# Reading a Binding Site on Sarcosine Oxidase Subunit Gamma

One aspartate gives this site its character. It is the only acidic residue in a patch made mostly of small, greasy and polar neighbors, and it sits in a loop where a partner could reach it. The protein is the gamma subunit of sarcosine oxidase from Acetobacteraceae, possibly only one domain of it. Sarcosine oxidase breaks down sarcosine, the N-methyl form of glycine.

Target sequence: MPDMSPHAVTIRPLAPWQIVDIAPFRCNPSSLAAILADAGFPAPEAGRTAVNATGRTAWAGRGHYFAIAPAGAPDIAARLRPLCAERAALTTQGDGRCAFRIGGERSAAFLASTTGIDLHPGIFRDGDVALGQIGHIGVHFWRTGEEGFDCLVFRSLANALHHHLTEAAAMFAAC

That aspartate is D118. Beside it in the loop are G116, I117, L119, H120 and P121. A helix carries A108, A109 and A112, then S113, T114 and T115, while R106 brings a positive charge. Farther along are G135 and H136, and a last helix offers M171 and F172, with C175 just beyond. The binder is a 64-residue minibinder of three helices.

Starting binder: MSKRERERYEWYFEIAKQILENLRKTEDPEMVEKYRKQIKQQIKLARRISKKLLEEFLEEMRRR

The predicted pose of the binder on its target:
């Protein structure tokens, strides 16, 4: 049985996502942004996500962003590649990354105990993105609503992150 | 001090209080050290909000 406490923090590995890293070339970035927005993957503002009906885009630092879709959606790399020819480098990232959902009414307080990033709801709002560390593990995460976060980690570090978060959640809940 | 600053400070203060309560329940030296690191992080974040509120918090912790 899962923990029935209203204060329980949940850490759930998610089914693999399709993830495409979009790295626009220096020329004509606004024309590419319009094309990608029309395709359903609007460029996010720096430090933000943008949401569509089937997925999400997420700022990924240094002028990059990720286009994200569920595993079962039509192949987004195949769709985006002809739109981005000559304008951006595309790299698939789904095979190299694992996603976790961290949830619960105290999820922000829990994560704040594991990282040096200010996660207060008035500072780190719905759709805000951080590139940082949980423990000593590099992570890419964003807030999803009032009680949740999605977190990406390199696949080679996913088991270590899961173990670390599970241990930290048990320590946080001990009170 | 603004209402937003007080609310933000109180959020971190409640987190630190919970960690301190957990620390008081354990005698395992490894767990004590892990909880102390968590409290140190919360103090670091709280200092960014208000030095005055941090001083009040630290004094409250000493009374325990």
């Amino acid at each position: 049985m899962p923990d029935m406490s209203p204060h329980a923090v949940t850490i759930r590995p998610l089914a693999p996502w399709q993830i495409v890293d979009i790295a626009p070339f220096r020329c004509n970035p606004s024309s590419l942004a319009a094309i990608l927005a029309d395709a359903g993957f609007p460029a996010p503002e720096a430090g933000r996500t943008a949401v569509n009906a089937t997925g999400r885009t997420a700022w990924a630092g240094r002028g990059h962003y990720f286009a994200i879709a569920p595993a079962g959606a039509p192949d987004i790399a195949a769709r985006l590649r002809p739109l981005c020819a000559e304008r951006a480098a595309l790299t698939t990232q789904g095979d190299g990354r694992c996603a976790f959902r961290i949830g619960g009414e105290r999820s922000a307080a829990f994560l704040a105990s594991t990282t040096g990033i200010d996660l207060h709801p008035g500072i780190f709002r719905d759709g805000d993105v951080a590139l940082g560390q949980i423990g000593h593990i590099g992570v890419h995460f964003w807030r999803t609503g009032e009680e949740g976060f999605d977190c990406l980690v390199f696949r080679s570090l996913a088991n270590a992150l899961h173990h670390h978060l599970t241990e930290a959640a048990a320590m946080f809940a001990a009170c | 001090m603004s209402k937003r600053e007080r609310e933000r400070y109180e959020w971190y203060f409640e987190i630190a209080k919970q960690i301190l309560e957990n620390l008081r329940k354990t005698e395992d030296p490894e767990m004590v050290e892990k909880y102390r690191k968590q409290i140190k992080q919360q103090i670091k974040l709280a200092r960014r909000i208000s030095k005055k509120l941090l001083e009040e918090f630290l004094e409250e912790m000493r009374r325990r």

Everything said here about structure or outcome is a model's prediction, not a laboratory measurement. For the starting binder, the model finds no placement on the target that it trusts, so its contacts are unknown. Each round tests one or more mutations against the baseline, the best design so far.

## Round 1: W11Y + A16G + K17R

All three positions lie in helix 1 of the binder. W11Y exchanges one aromatic for another, A16G removes a methyl group, and K17R keeps a positive charge. What the old residues touch is unknown.

Predicted binding is essentially unchanged, and the baseline stays. The new design has no trusted placement either, so contacts cannot explain the result. The mildness of the swaps may.

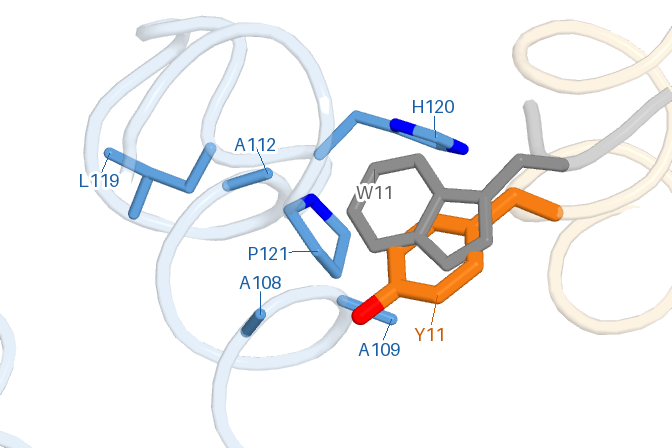
W11Y in close-up, with the old side chain in gray, the new one in orange, and target residues including A108, A109, H120 and P121 in blue. Throughout, dashed lines are the polar contacts of just the one model drawn; the text follows the consensus of the predictions, so the two can differ.

## Round 2: R8L + M31R + Q38E

R8L, in helix 1, trades a positive charge for a greasy side chain. In helix 2, M31R does the reverse, and Q38E adds a negative charge. The baseline contacts are still undefined.

Predicted binding is reduced, so the baseline stays. With three changes of character at once and no reliable placement, no single mutation can be blamed.

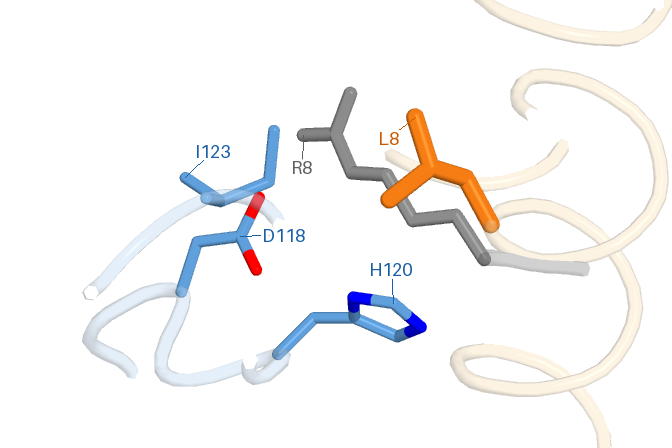
R8L in close-up, with target residues D118, H120 and I123.

## Round 3: W11T

Position 11 returns, this time alone. Threonine is small and partly polar, and it has no aromatic ring. What W11 touches in the baseline is not yet known.

The mutation is computed to be unfavorable, and W11 is kept. No contacts are available to compare, but the loss of a large aromatic surface is a reasonable suspect.

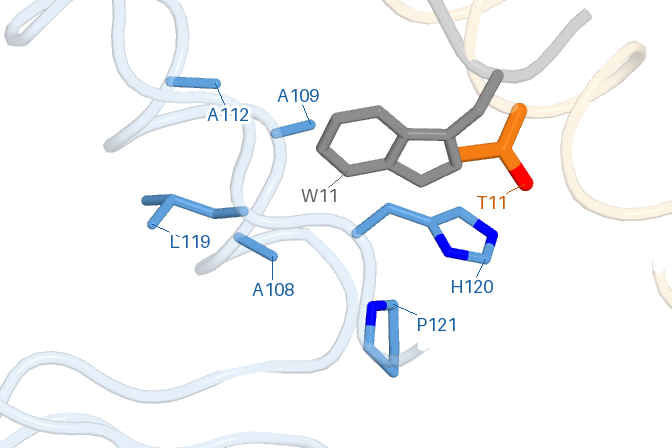
W11T in close-up, with target residues including A108, A109, L119, H120 and P121.

## Round 4: Q18E + Q38E + R48F

Q18E in helix 1 and Q38E in helix 2 each turn a neutral amide into an acid. R48F, also in helix 2, replaces a charge with an aromatic ring. Again, the old contacts cannot be read.

Predicted affinity decreases, and the baseline does not move. The placement remains unsettled, so the cause cannot be assigned to any one of the three.

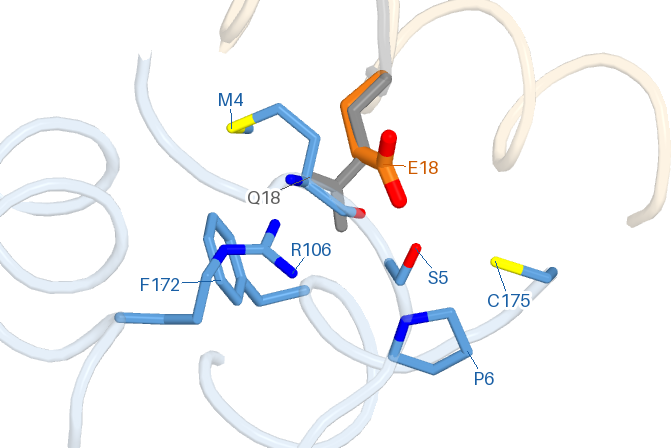
Q18E in close-up, with target residues including R106, F172 and C175.

## Round 5: Y12F + Q18T + L45Q

Y12F, in helix 1, removes only a hydroxyl group. Q18T shortens a polar side chain in the same helix, and L45Q makes a greasy position in helix 2 polar. None of the old residues has a known partner.

This combination is computed to be unfavorable and is set aside. Either the lost hydroxyl or the lost greasy surface could matter, but the model gives no contacts to decide between them.

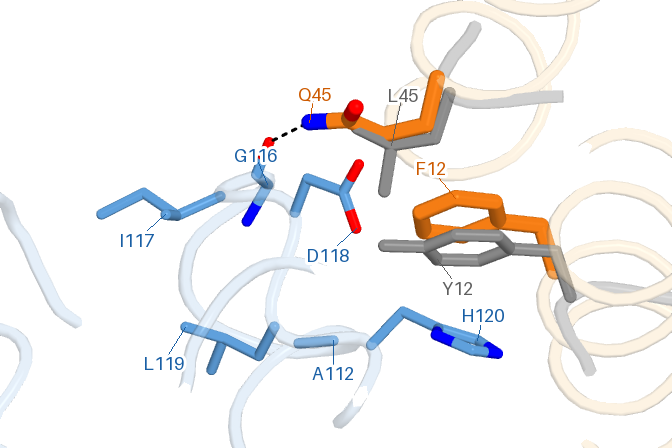
Y12F and L45Q in close-up, with target residues including D118, L119 and H120.

## Round 6: E7Q + R8S + Y12W

All three mutations fall in helix 1. E7Q and R8S each remove a charge, and Y12W replaces tyrosine with a larger aromatic. The baseline contacts remain undefined.

Predicted binding is reduced, and the baseline is retained. The new design is no better placed than the old, so the reason stays open.

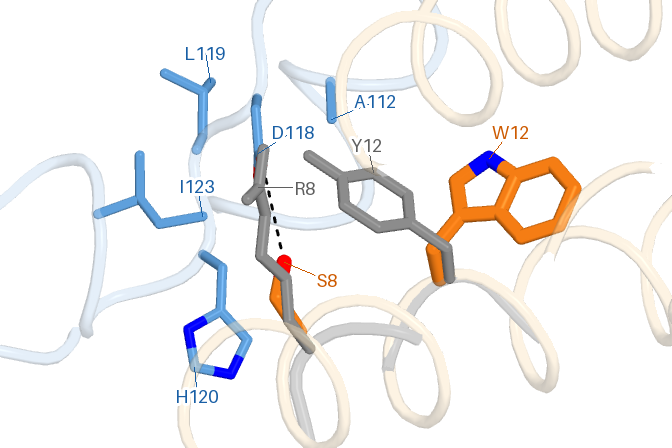
R8S and Y12W in close-up, with target residues including D118, H120 and I123.

## Round 7: N22Q

N22 sits toward the end of helix 1. Glutamine carries the same amide group on a side chain one carbon longer. What N22 touches is unknown.

Predicted binding is improved by a wide margin, and N22Q becomes the new baseline. The model now trusts a placement, in which the Q22 side chain hydrogen-bonds to the backbone of the target's S113. The extra length probably helps the amide reach it.

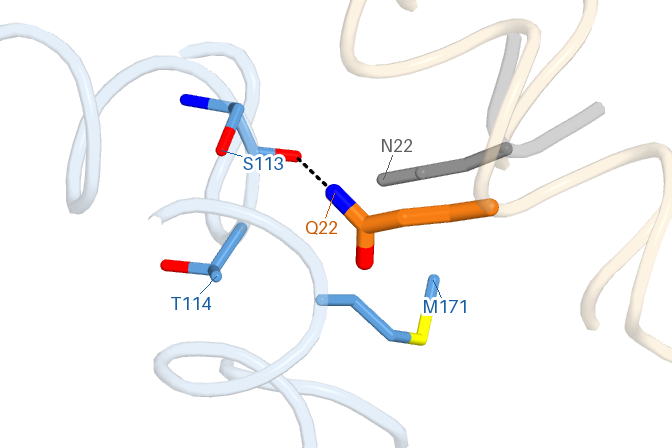
N22Q in close-up, with target residues S113, T114 and M171.

## Round 8: E5D + Q38M + Q42H

With a placement to read, the old contacts become visible. E5, in helix 1, has no steady partner. In helix 2, the Q38 side chain hydrogen-bonds to the backbone of T115 and rests against G116, while Q42 hydrogen-bonds to the backbone of G116.

Predicted affinity increases, and all three mutations join the baseline. M38 now lies against T114, T115 and G116, and H42 against G116; D5 still touches nothing steadily. Two hydrogen bonds are gone, so the gain may come from better surface contact, though the round cannot separate the mutations.

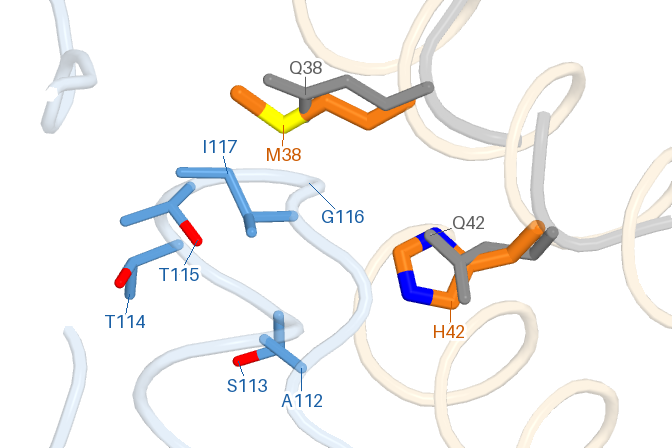
Q38M and Q42H in close-up, with target residues including T114, T115 and G116.

## Round 9: W11F + Y35F + L45K

W11 nestles among A108, A109, H120 and P121. In helix 2, Y35 makes only a faint contact with H164, and L45 leans on D118.

Predicted binding is unchanged, and the baseline stays. F11 keeps all four of W11's neighbors, F35 meets M171, and K45 hydrogen-bonds to the backbone of A112 and T115. The binder also shifts, giving up E7's contacts with H120 while R8 forms a salt bridge with D118. Gains and losses may roughly cancel.

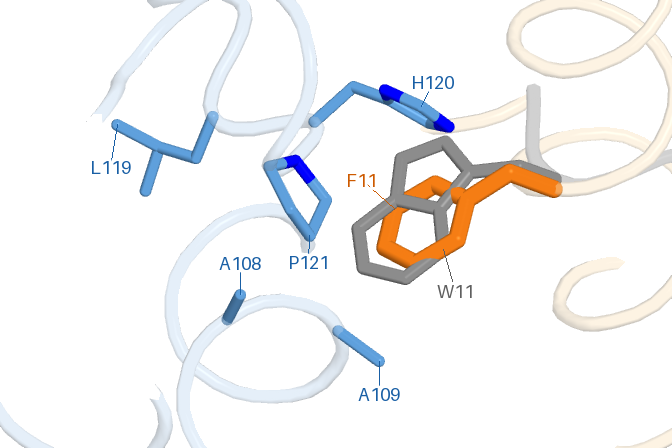
W11F in close-up, with target residues A108, A109, L119, H120 and P121.

## Round 10: M31K

M31, near the start of helix 2, covers G135 and H136. Lysine is also long and flexible, but it ends in a positive charge.

The mutation is computed to be unfavorable, and M31 is kept. K31 finds no steady partner, and Q22 loses its hydrogen bond to S113. W11 gains A112 and L119, evidently not enough to compensate. The likely reason is that a charged side chain is a poor substitute for methionine's greasy one.

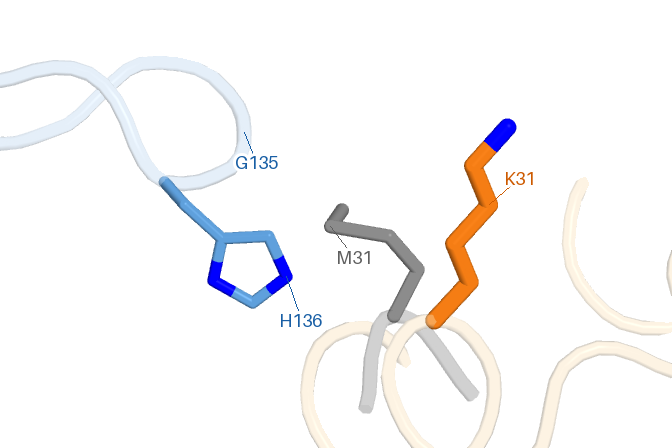
M31K in close-up, with target residues G135 and H136.

## Round 11: E14R + I15R + Q41T

In helix 1, E14 only grazes R106, and I15 sits against A109 and A112. Q41, in helix 2, makes slight contact with G116.

Predicted binding is reduced, so the baseline stands. The binder shifts: R14 has no steady partner, R15 ends up near the target's R106 while touching F172, and T41 meets S113. E7 loses H120, although R8 gains a salt bridge with D118. Two positive charges close together should repel, which may contribute, but the mutations came as a set.

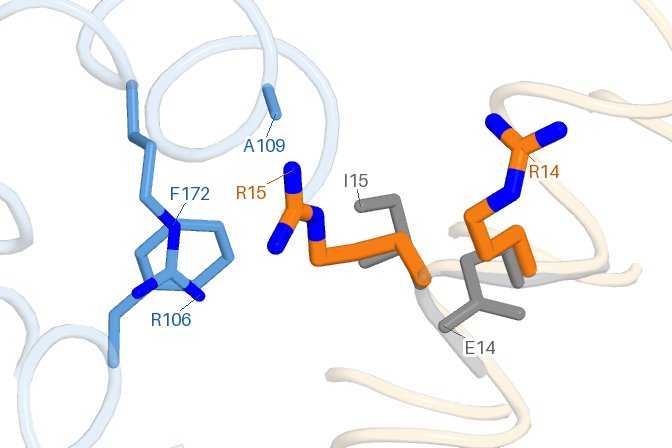
E14R and I15R in close-up, with target residues R106, A109 and F172.

## Round 12: Y12A

Y12, in helix 1, hydrogen-bonds to D118 and lies against both D118 and H120. Alanine keeps only a single methyl group.

Predicted affinity decreases sharply, and Y12 remains. A12 touches nothing steadily, and E7 loses its hydrogen bond and packing with H120; a new contact between W11 and L119 does not make up for this. Since this mutation stands alone, the loss can be traced to it, probably because alanine has neither the ring nor the hydroxyl.

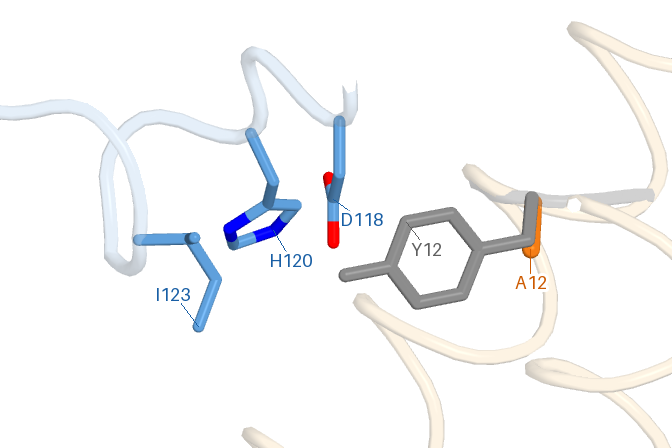
Y12A in close-up, with target residues D118, H120 and I123.

## Round 13: R24K + Q41R + L53G

R24, near the end of helix 1, and L53, in helix 3, have no steady target contact. Q41 in helix 2 just reaches G116.

Predicted binding is improved, and the three mutations enter the baseline. K24 and G53 still touch nothing, and R41 makes the same slight contact as before. Elsewhere, E14 gains a salt bridge with R106, while M38 lets go of T114. The salt bridge may help, but the contacts do not show how these mutations bring it about.

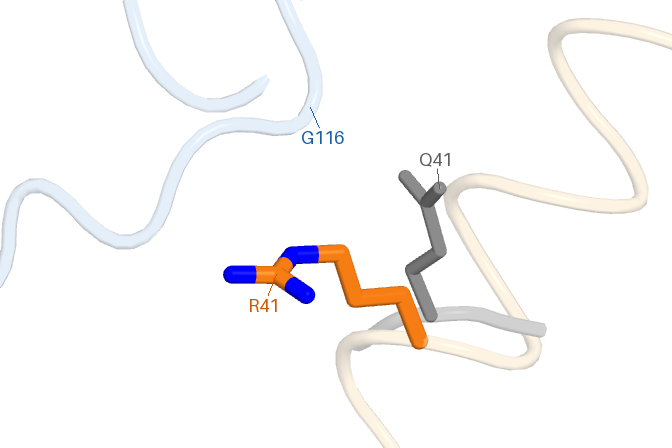
Q41R in close-up, with target residue G116.

## Round 14: L20F + T26S + M31K

L20 in helix 1 and T26 in the following loop have no steady target contact. M31 still covers G135 and H136.

The combination is computed to be strongly unfavorable, and the baseline is kept. F20 and S26 remain without partners, while K31 moves to M171. As the binder shifts, E14 loses its salt bridge with R106 and E7 loses H120. R8 gains one with D118, Q18 a hydrogen bond to R106, and I19 a contact with C175. The lost contacts plausibly outweigh the new ones, but the round does not say which mutation matters most.

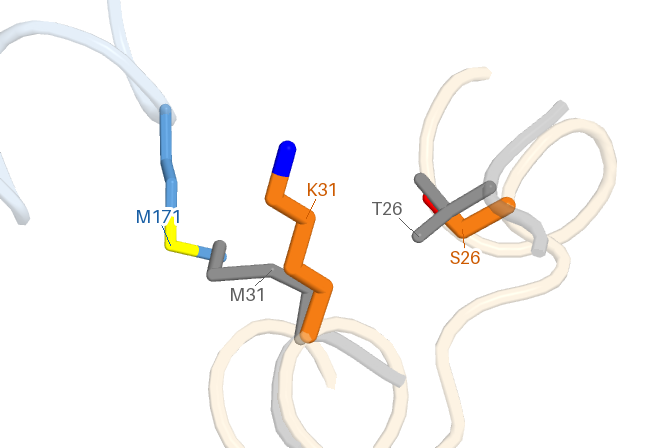
T26S and M31K in close-up, with target residue M171.

## Round 15: M31K

The same lysine is now tested alone on the same baseline, where M31 rests on G135 and H136.

Predicted binding is reduced, though less severely than in the previous round, and M31 stays. K31 again lies against M171, and E14 and E7 again lose R106 and H120. Lysine is therefore costly by itself, probably because its charge suits the spot less well than methionine's greasy chain. The remainder of the previous loss belongs to L20F and T26S, together or in combination with M31K, and the contacts do not explain it.

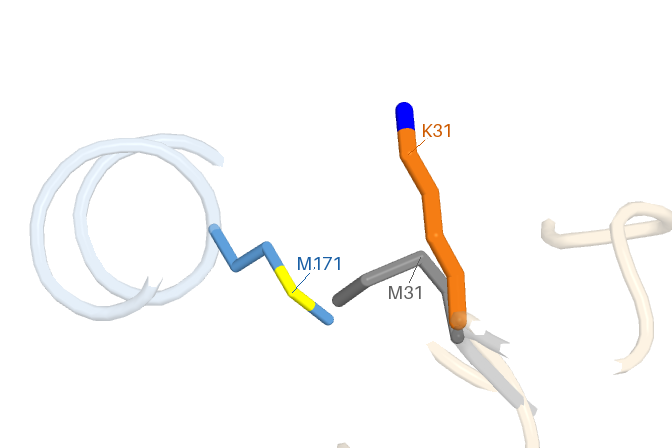
M31K in close-up on the later baseline, with target residue M171.

## Round 16: Y12I + E14W + I19T

Three contacts in helix 1 change together. Y12 hydrogen-bonds to D118, E14 forms a salt bridge with R106, and I19 rests on S113.

Predicted affinity decreases sharply, and the baseline stays. The model no longer trusts any placement, so there are no new contacts to read. Isoleucine cannot make tyrosine's hydrogen bond and tryptophan cannot make glutamate's salt bridge, so losing both polar anchors is a likely cause, though their shares are unknown.

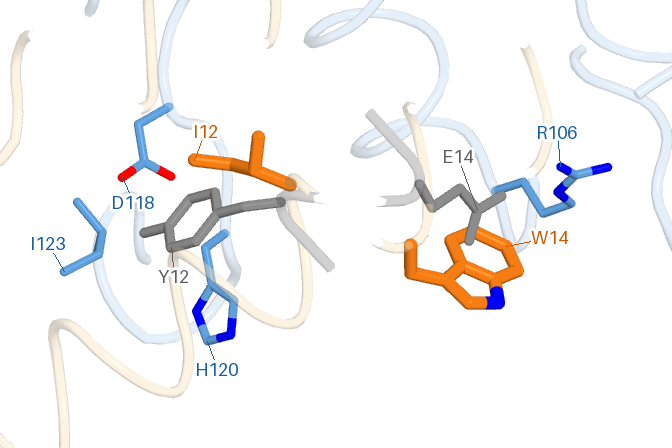
Y12I and E14W in close-up, with target residues R106, D118, H120 and I123.

## Round 17: K51P

K51 belongs to helix 3 and has no steady target contact. Proline is rigid and often disturbs helices, so the question is whether the fold tolerates it here.

Predicted binding is unchanged, and the baseline keeps K51. P51 touches nothing on the target either, which fits a position away from the interface.

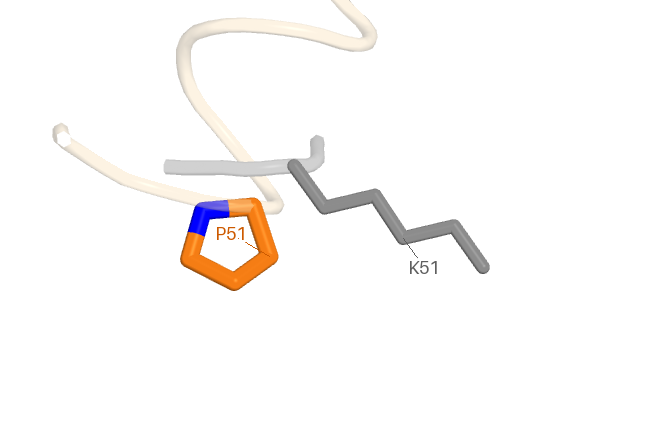
K51P in close-up, with no target residue near enough to be drawn.

## Round 18: E21Q + E30Q + M38K

E21, in helix 1, lies against C175. In helix 2, E30 rests on H136, and M38 on T115 and G116.

The set is computed to be strongly unfavorable, and the baseline stays. Q21 keeps C175, Q30 has only a weak hold on H136, and K38 even gains a hydrogen bond to the backbone of T114. Meanwhile, K34 loses its hydrogen bond to the backbone of G135. Removing two acids and adding a base shifts the binder's charge considerably, which may matter, but the contacts alone do not account for so large a drop.

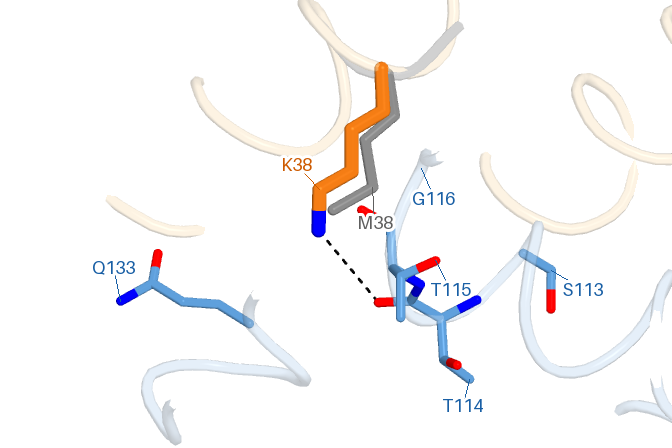
M38K in close-up, with target residues including T114, T115 and G116.

## The best design

The best design is the baseline reached with R24K + Q41R + L53G. It differs from the starting binder by those three mutations plus N22Q, E5D, Q38M and Q42H, and its predicted binding is far better than the starting binder's.

Final binder: MSKRDRERYEWYFEIAKQILEQLKKTEDPEMVEKYRKMIKRHIKLARRISKKGLEEFLEEMRRR

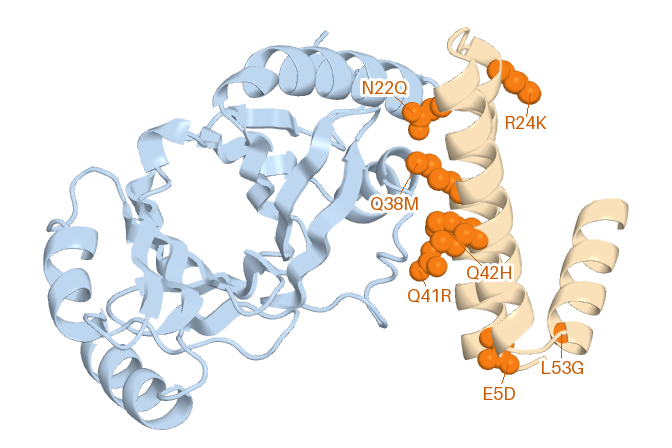
The whole final complex, with the target in pale blue, the binder in pale orange, and the side chains that differ from the start shown as orange spheres.

## What this target wants from a binder

The predictions favor a first helix that combines greasy contacts with a few well-placed polar ones. Position 11 should carry a large aromatic to cover A108, A109, H120 and P121: threonine alone is unfavorable, while tyrosine and phenylalanine were tolerated within sets. Position 12 favors tyrosine, which meets D118. Alanine is very costly there, and sets containing phenylalanine, tryptophan or isoleucine all lost ground.

Position 22 wants glutamine, long enough to reach the backbone of S113. Position 14 appears to suit an acid facing R106, and position 15 a greasy residue against A109 and A112, though the evidence for both comes from combined mutations. E7, beside H120, also looks worth keeping, since its contacts disappear in several weaker designs.

In the second helix, position 31 favors methionine over G135 and H136, and lysine fails there on two different baselines. Position 38 seems to prefer methionine against T115 and G116; sets that put glutamate or lysine there did worse, but none isolates the position. K34, which bonds to Q133 and the backbone of G135, completes this edge.

What to avoid is a charge where the target offers a greasy or neutral surface, extra positive charge near R106, and a small side chain where an aromatic fills space. Positions without target contact, such as 51, can be more forgiving, but the cost of adding L20F + T26S to M31K warns that distance from the target does not guarantee safety.